# Design review: a minibinder against Nitrospira archease

The starting design is a helical minibinder of 72 residues, and the calculation finds no settled position for it on its target, archease from an unclassified Nitrospira. All structures and outcomes here are computed predictions, plausible but untested by experiment.

Target sequence: MTDDMGKAHRFLDEIVLGDLAFEATGNSVSELFAAAGLAVIEVMADPLTVETNWTKDCFLSESELEDLFFEWLNSIVFIKDVEGVVFHKVHAMVRQDSENNLWHLDATLTGDRVDAARQDLRTDVKAVTKHLFEIRHDESGWYARAVLDL

Starting binder: DFEFFFFFFNFFKKELKNGEFIYLLARILALLKEEGGEKEAEKLLRQIKKEFPDDFKEVIKIYKKFKEELNQ

Each candidate is built from the running best and compared with it. Swaps are always in the binder.

Candidate 1. With I60V and Y63F, both in helix 4, the ranking is about unchanged. The swaps shorten a branched side chain and remove a hydroxyl. Neither design docks reliably, so there are no contacts to compare, and the start remains the running best.

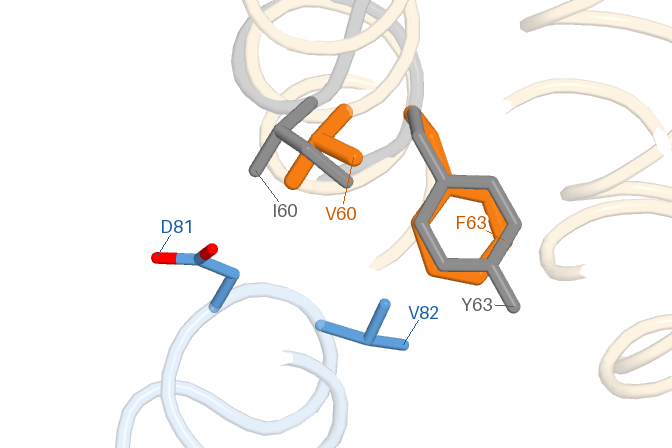
Swaps I60V and Y63F near target D81 and V82, with old side chains gray, new ones orange and target residues blue. Dashes in these pictures mark polar contacts in a single prediction; the discussion ignores those that don't recur across predictions.

Candidate 2. E38K in helix 3 and I60L in helix 4 rank lower and are dropped. One reverses a charge and the other moves a side-chain branch. The binder still lacks a dependable placement, so contacts cannot explain the decline.

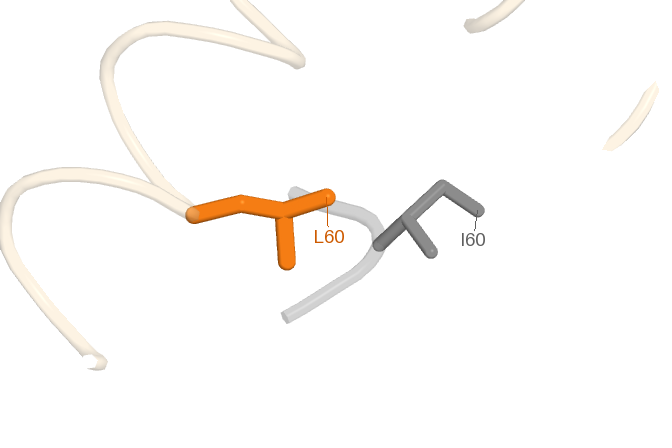
I60L, with the old binder laid onto the new pose and no target residue close enough to draw.

Candidate 3. E42D in helix 3 and K64R in helix 4 rank far higher, giving a new running best. The binder now has a defined seat. Its D42 forms a salt bridge with target K56 and rests against target F78, while its R64 hydrogen-bonds to the backbone of target D81 and touches target G84. Arginine's broad hydrogen-bonding group may suit that backbone, but either swap could account for the gain.

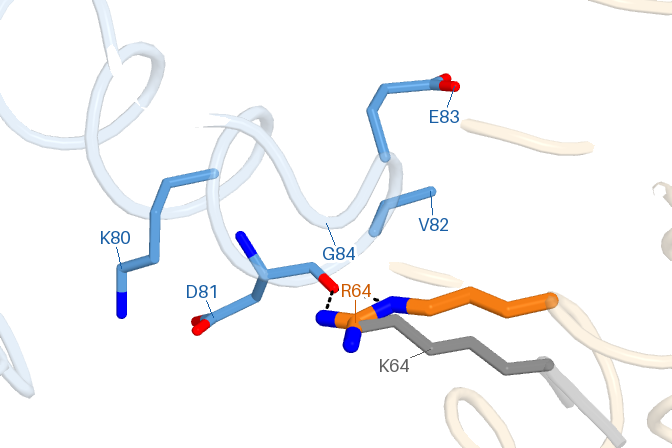
K64R beside target K80, D81, V82, E83 and G84.

Candidate 4. The calculation strongly disfavors R46Q in helix 3 with R64Y and E68I in helix 4. In the running best, binder R46 hydrogen-bonds to target S75 and lies against target F78, binder R64 holds the target's backbone, and binder E68 pairs with target R113. Replacing these charged residues together leaves no reliable pose, possibly because their polar links help orient the helices. None of the swaps is kept.

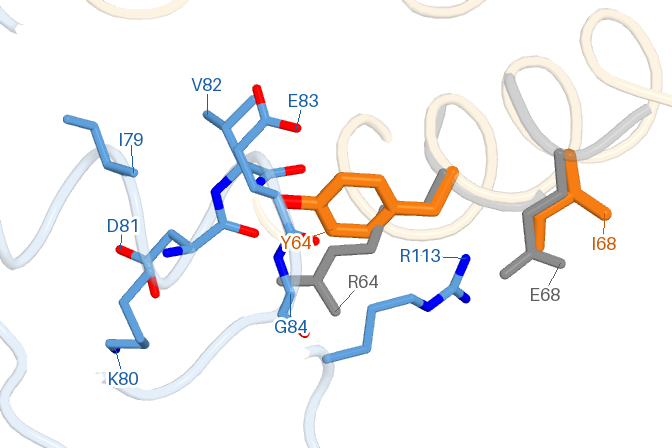
R64Y and E68I laid onto the earlier pose, near target D81, G84 and R113.

Candidate 5. K33Y in helix 2 and D42N in helix 3 lower the predicted affinity and are set aside. Binder K33 has a salt bridge to target E83, though it sits near the like-charged target K56, whereas Y33 makes no lasting contact. Binder N42 stays against target F78 but gives up the bridge to K56. Contacts from binder R46, Y63 and R64 also fall away. These losses seem to outweigh a new bridge from binder K57 to target D124.

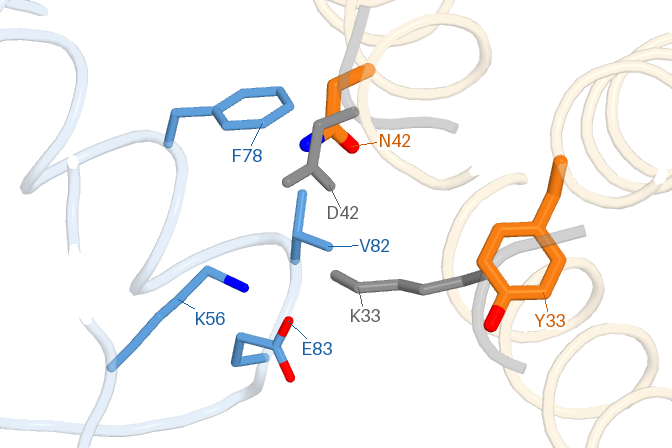
D42N and K33Y with target K56, F78, V82 and E83.

Candidate 6. Combining L45Q in helix 3 with Y63V in helix 4 ranks far lower, so the running best stands. Before the swaps, binder L45 covers target F78 and V82, and binder Y63 also meets V82. Afterwards, the binder cannot be placed with confidence. A polar amide and a much smaller side chain probably cover this nonpolar patch poorly.

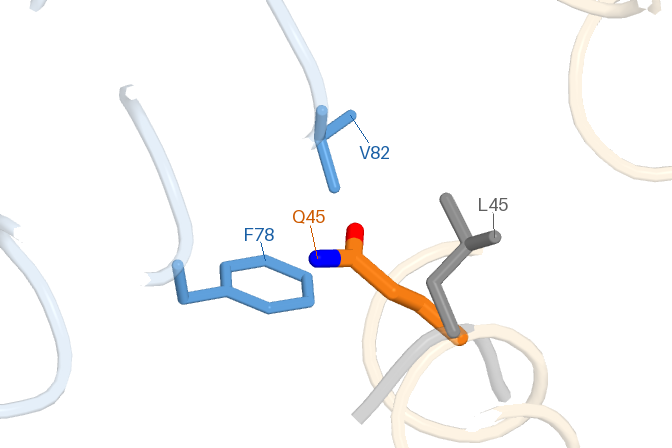
L45Q laid onto the earlier pose, beside target F78 and V82.

Candidate 7. K49Y in helix 3 and F56W in helix 4 are strongly favored by the calculation, and both carry forward. Binder K49 has a salt bridge to target D81 and a hydrogen bond to the backbone of target K126. Y49 instead lies against target N74, V77 and F78, hydrogen-bonding to the side chain and backbone of N74. Binder W56 keeps phenylalanine's contacts with target F78, D81 and V82 and adds a hydrogen bond to D81. Both rings combine broad surface with a polar group, which may more than repay losses such as the bridge from binder K67 to target E83.

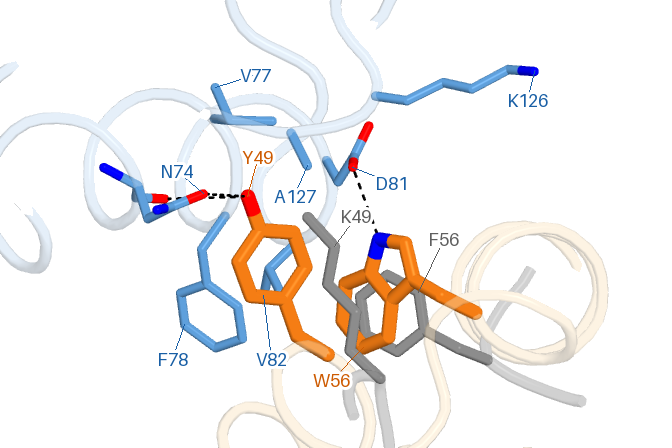
K49Y and F56W among target N74, V77, F78, D81, V82 and K126.

Candidate 8. Predicted affinity is far lower with K33W in helix 2 and R46V and Y49L in helix 3, and all are discarded. The old residues provide, respectively, a salt bridge to target E83 and hydrogen bonds to target S75 and N74. The replacements are largely nonpolar, and no dependable pose remains. Lost polar contacts and reduced cover over target F78 are both plausible causes.

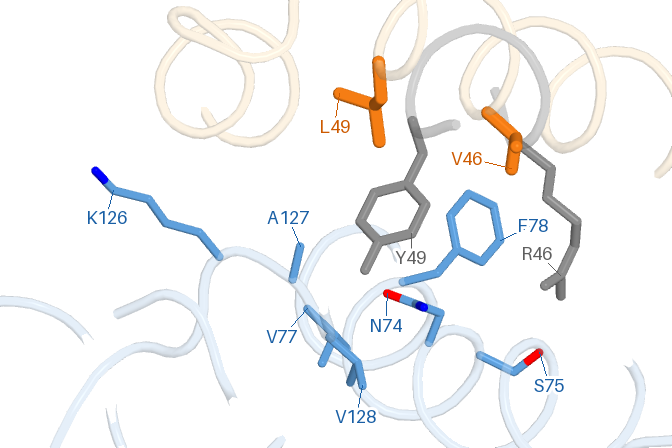
Y49L and R46V laid onto the earlier pose, near target N74, S75, V77 and F78.

Candidate 9. R46Y in helix 3 and Y63I in helix 4 rank far lower and are not retained. They replace the arginine that reaches target S75 and F78 and the ring that meets target V82. The placement becomes uncertain, so the contacts do not show which swap is responsible.

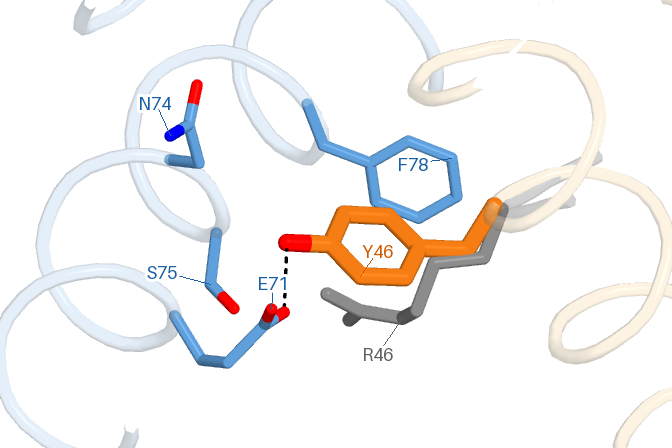
R46Y with target E71, N74, S75 and F78.

Candidate 10. L45V, Y49L and K50Q, all in helix 3, are heavily disfavored, leaving the running best unchanged. Valine shortens the side chain over target F78 and V82, leucine lacks the hydroxyl that can bond to target N74, and glutamine cannot keep lysine's salt bridge to target E71. The binder loses its defined seat, perhaps through the combined weakening of this helix face.

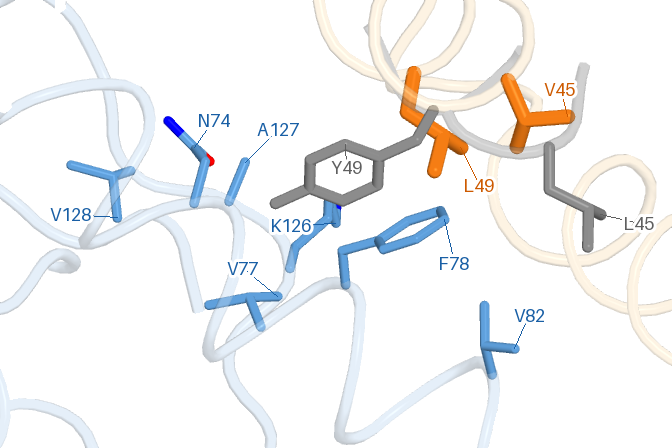
Y49L and L45V near target N74, V77, F78 and V82.

Candidate 11. L45V and Y49N in helix 3, with K57S in helix 4, rank about level with the running best, which stays. Binder V45 and N49 contact only target F78, and binder S57 loses lysine's contacts with target D124 and K126, along with its like-charge approach to target K80. The pose shifts: binder R46 leaves target S75 and F78, binder K33 and Y63 gain contacts with target V82, and binder R64 forms a salt bridge with target D81. This rearrangement may compensate, so tyrosine at binder position 49 is not indispensable.

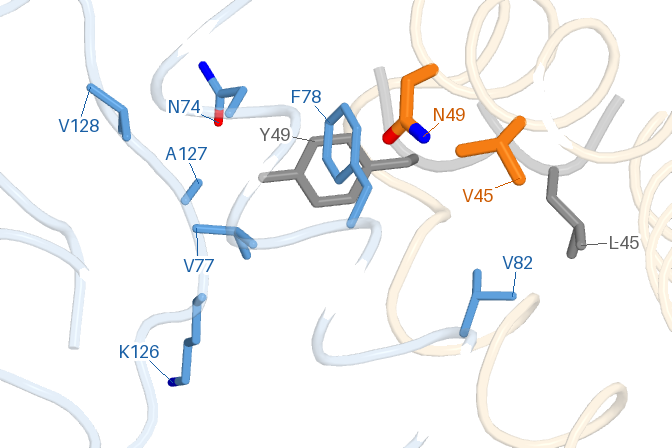
Y49N and L45V near target N74, V77, F78 and V82.

Candidate 12. With D42E and R46W in helix 3 and R64H in helix 4, the design ranks higher and becomes the running best. Binder D42 only grazes the target by this stage, whereas E42 reaches target V82, albeit near the like-charged target E83. Binder W46 trades arginine's hydrogen bond for broad contact with target E71, N74, S75 and F78. Binder H64 keeps the backbone bond to target D81, adds another to target V82, and rests on V82 instead of G84. The wider coverage plausibly offsets losing binder K33's bridge to target E83 and binder L45's contact with target V82. Binder E38 also no longer crowds target E83. No swap can be credited alone.

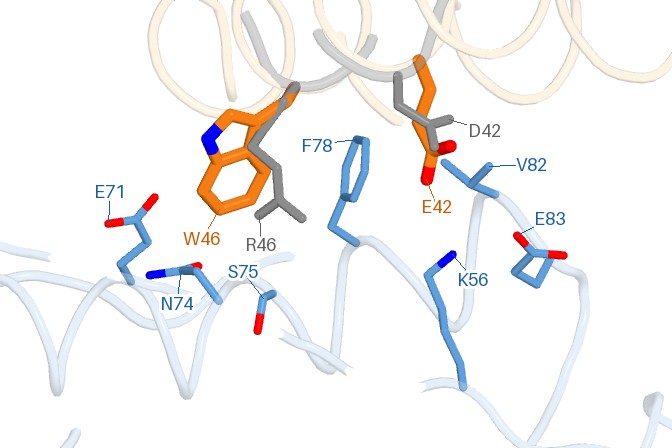
R46W and D42E with target K56, E71, N74, S75, F78, V82 and E83.

Candidate 13. E35P in a loop and K65Q in helix 4 leave predicted affinity essentially unchanged and are not adopted. Neither position holds a steady target contact before or after, which fits the neutral result.

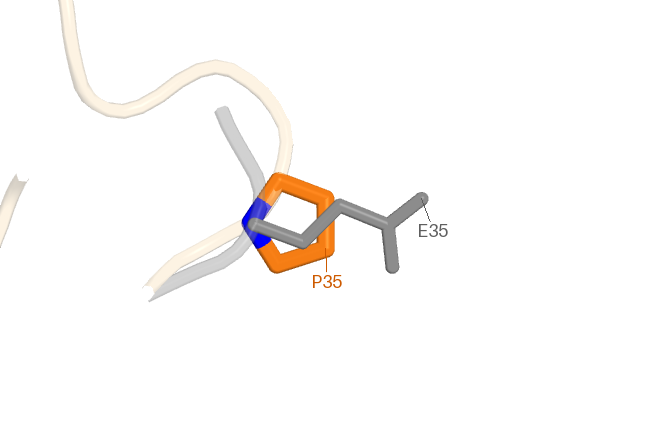
E35P, with no target residue close enough to draw.

Candidate 14. The calculation disfavors W56F and Y63M, both in helix 4, and the running best holds. Binder F56 still meets target F78 and D81 but loses tryptophan's hydrogen bond to D81 and its contact with target V82. Binder M63 and L45 now lean on V82, which Y63 only brushes, while binder H64 lets go of it. The pattern suggests that tryptophan's size and ring NH matter, though the swaps are not tested apart.

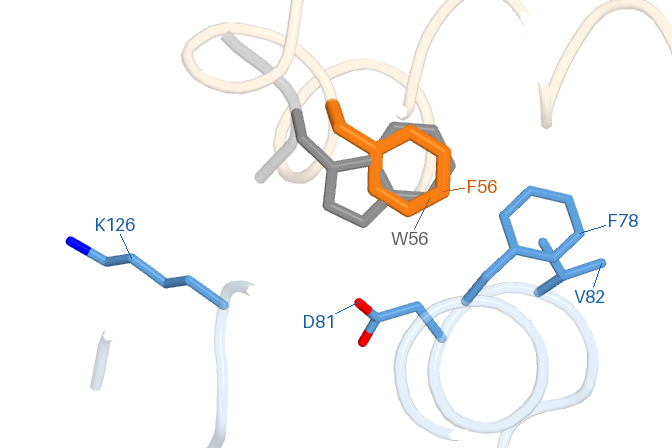
W56F beside target F78, D81, V82 and K126.

Candidate 15. E42K and L45M, both in helix 3, rank lower and are left behind. Binder K42 turns the like-charge approach to target E83 into a salt bridge, but it leaves target V82 and comes near the positive target K56. Binder M45 keeps target F78 and adds V82. These mixed changes do not clearly explain the decline, although either charge at position 42 can meet a like-charged neighbor.

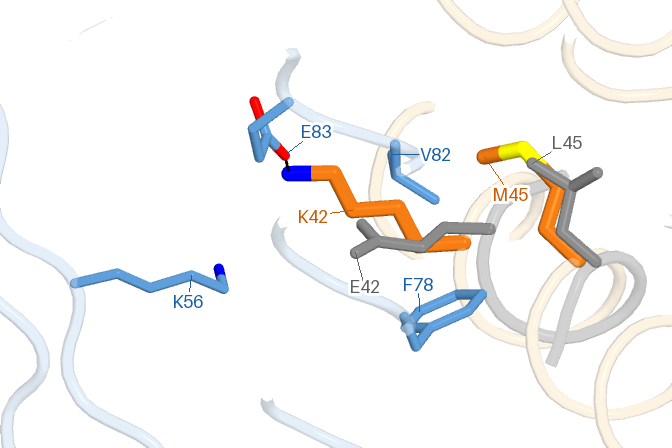
E42K and L45M with target K56, F78, V82 and E83.

Candidate 16. Y49E in helix 3 and I60V in helix 4 give much lower predicted affinity and are rejected. Binder Y49 spans target N74, V77 and F78, and binder I60 sits against target D81 and V82. With the swaps, no reliable pose is found. A carboxylate probably suits this largely nonpolar surface poorly, and valine may leave a gap.

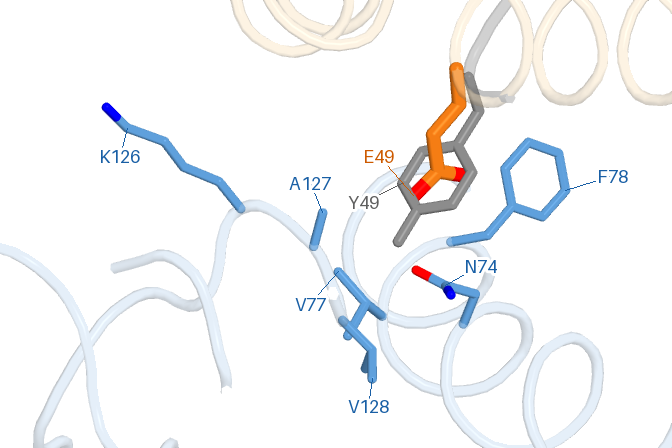
Y49E laid onto the earlier pose, near target N74, V77, F78 and K126.

The best design overall is candidate 12, which ranks far above the start and has a confidently predicted interface. It carries R46W, K49Y, F56W and K64H, with position 42 back at its original glutamate.

Final binder: DFEFFFFFFNFFKKELKNGEFIYLLARILALLKEEGGEKEAEKLLWQIYKEFPDDWKEVIKIYHKFKEELNQ

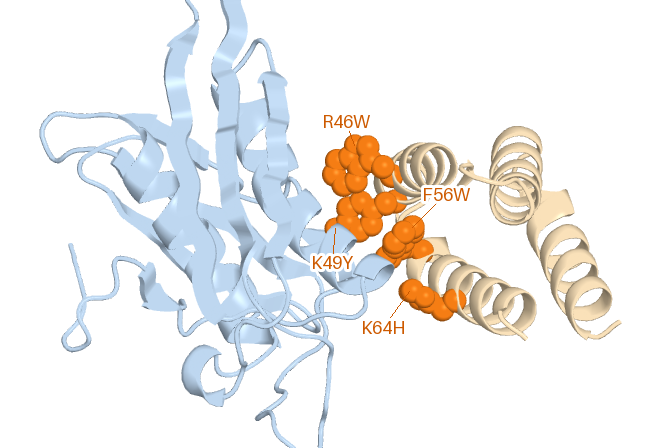
The whole final complex, with the target pale blue, the binder pale orange and side chains that differ from the start as orange spheres.

The predictions favor a binder whose helices 3 and 4 cover target F78 and V82 and make hydrogen bonds around them. On helix 3, they favor a broad tryptophan at 46 across target E71, N74, S75 and F78, and a tyrosine at 49 that also bonds to N74, with nonpolar L45 and the long E42 side chain in support. On helix 4, they favor tryptophan at 56 bonding to target D81, isoleucine at 60 against target D81 and V82, and histidine or arginine at 64 donating to the target's backbone. Binder K57 adds contact with target K126.

The combinations to avoid, by the same predictions, put leucine or glutamate at binder position 49, glutamine at 45, glutamine, valine or tyrosine at 46, or a nonaromatic residue at 63. An added salt bridge does not guarantee a higher rank. Because every candidate combines swaps, each preference at a single position remains an inference.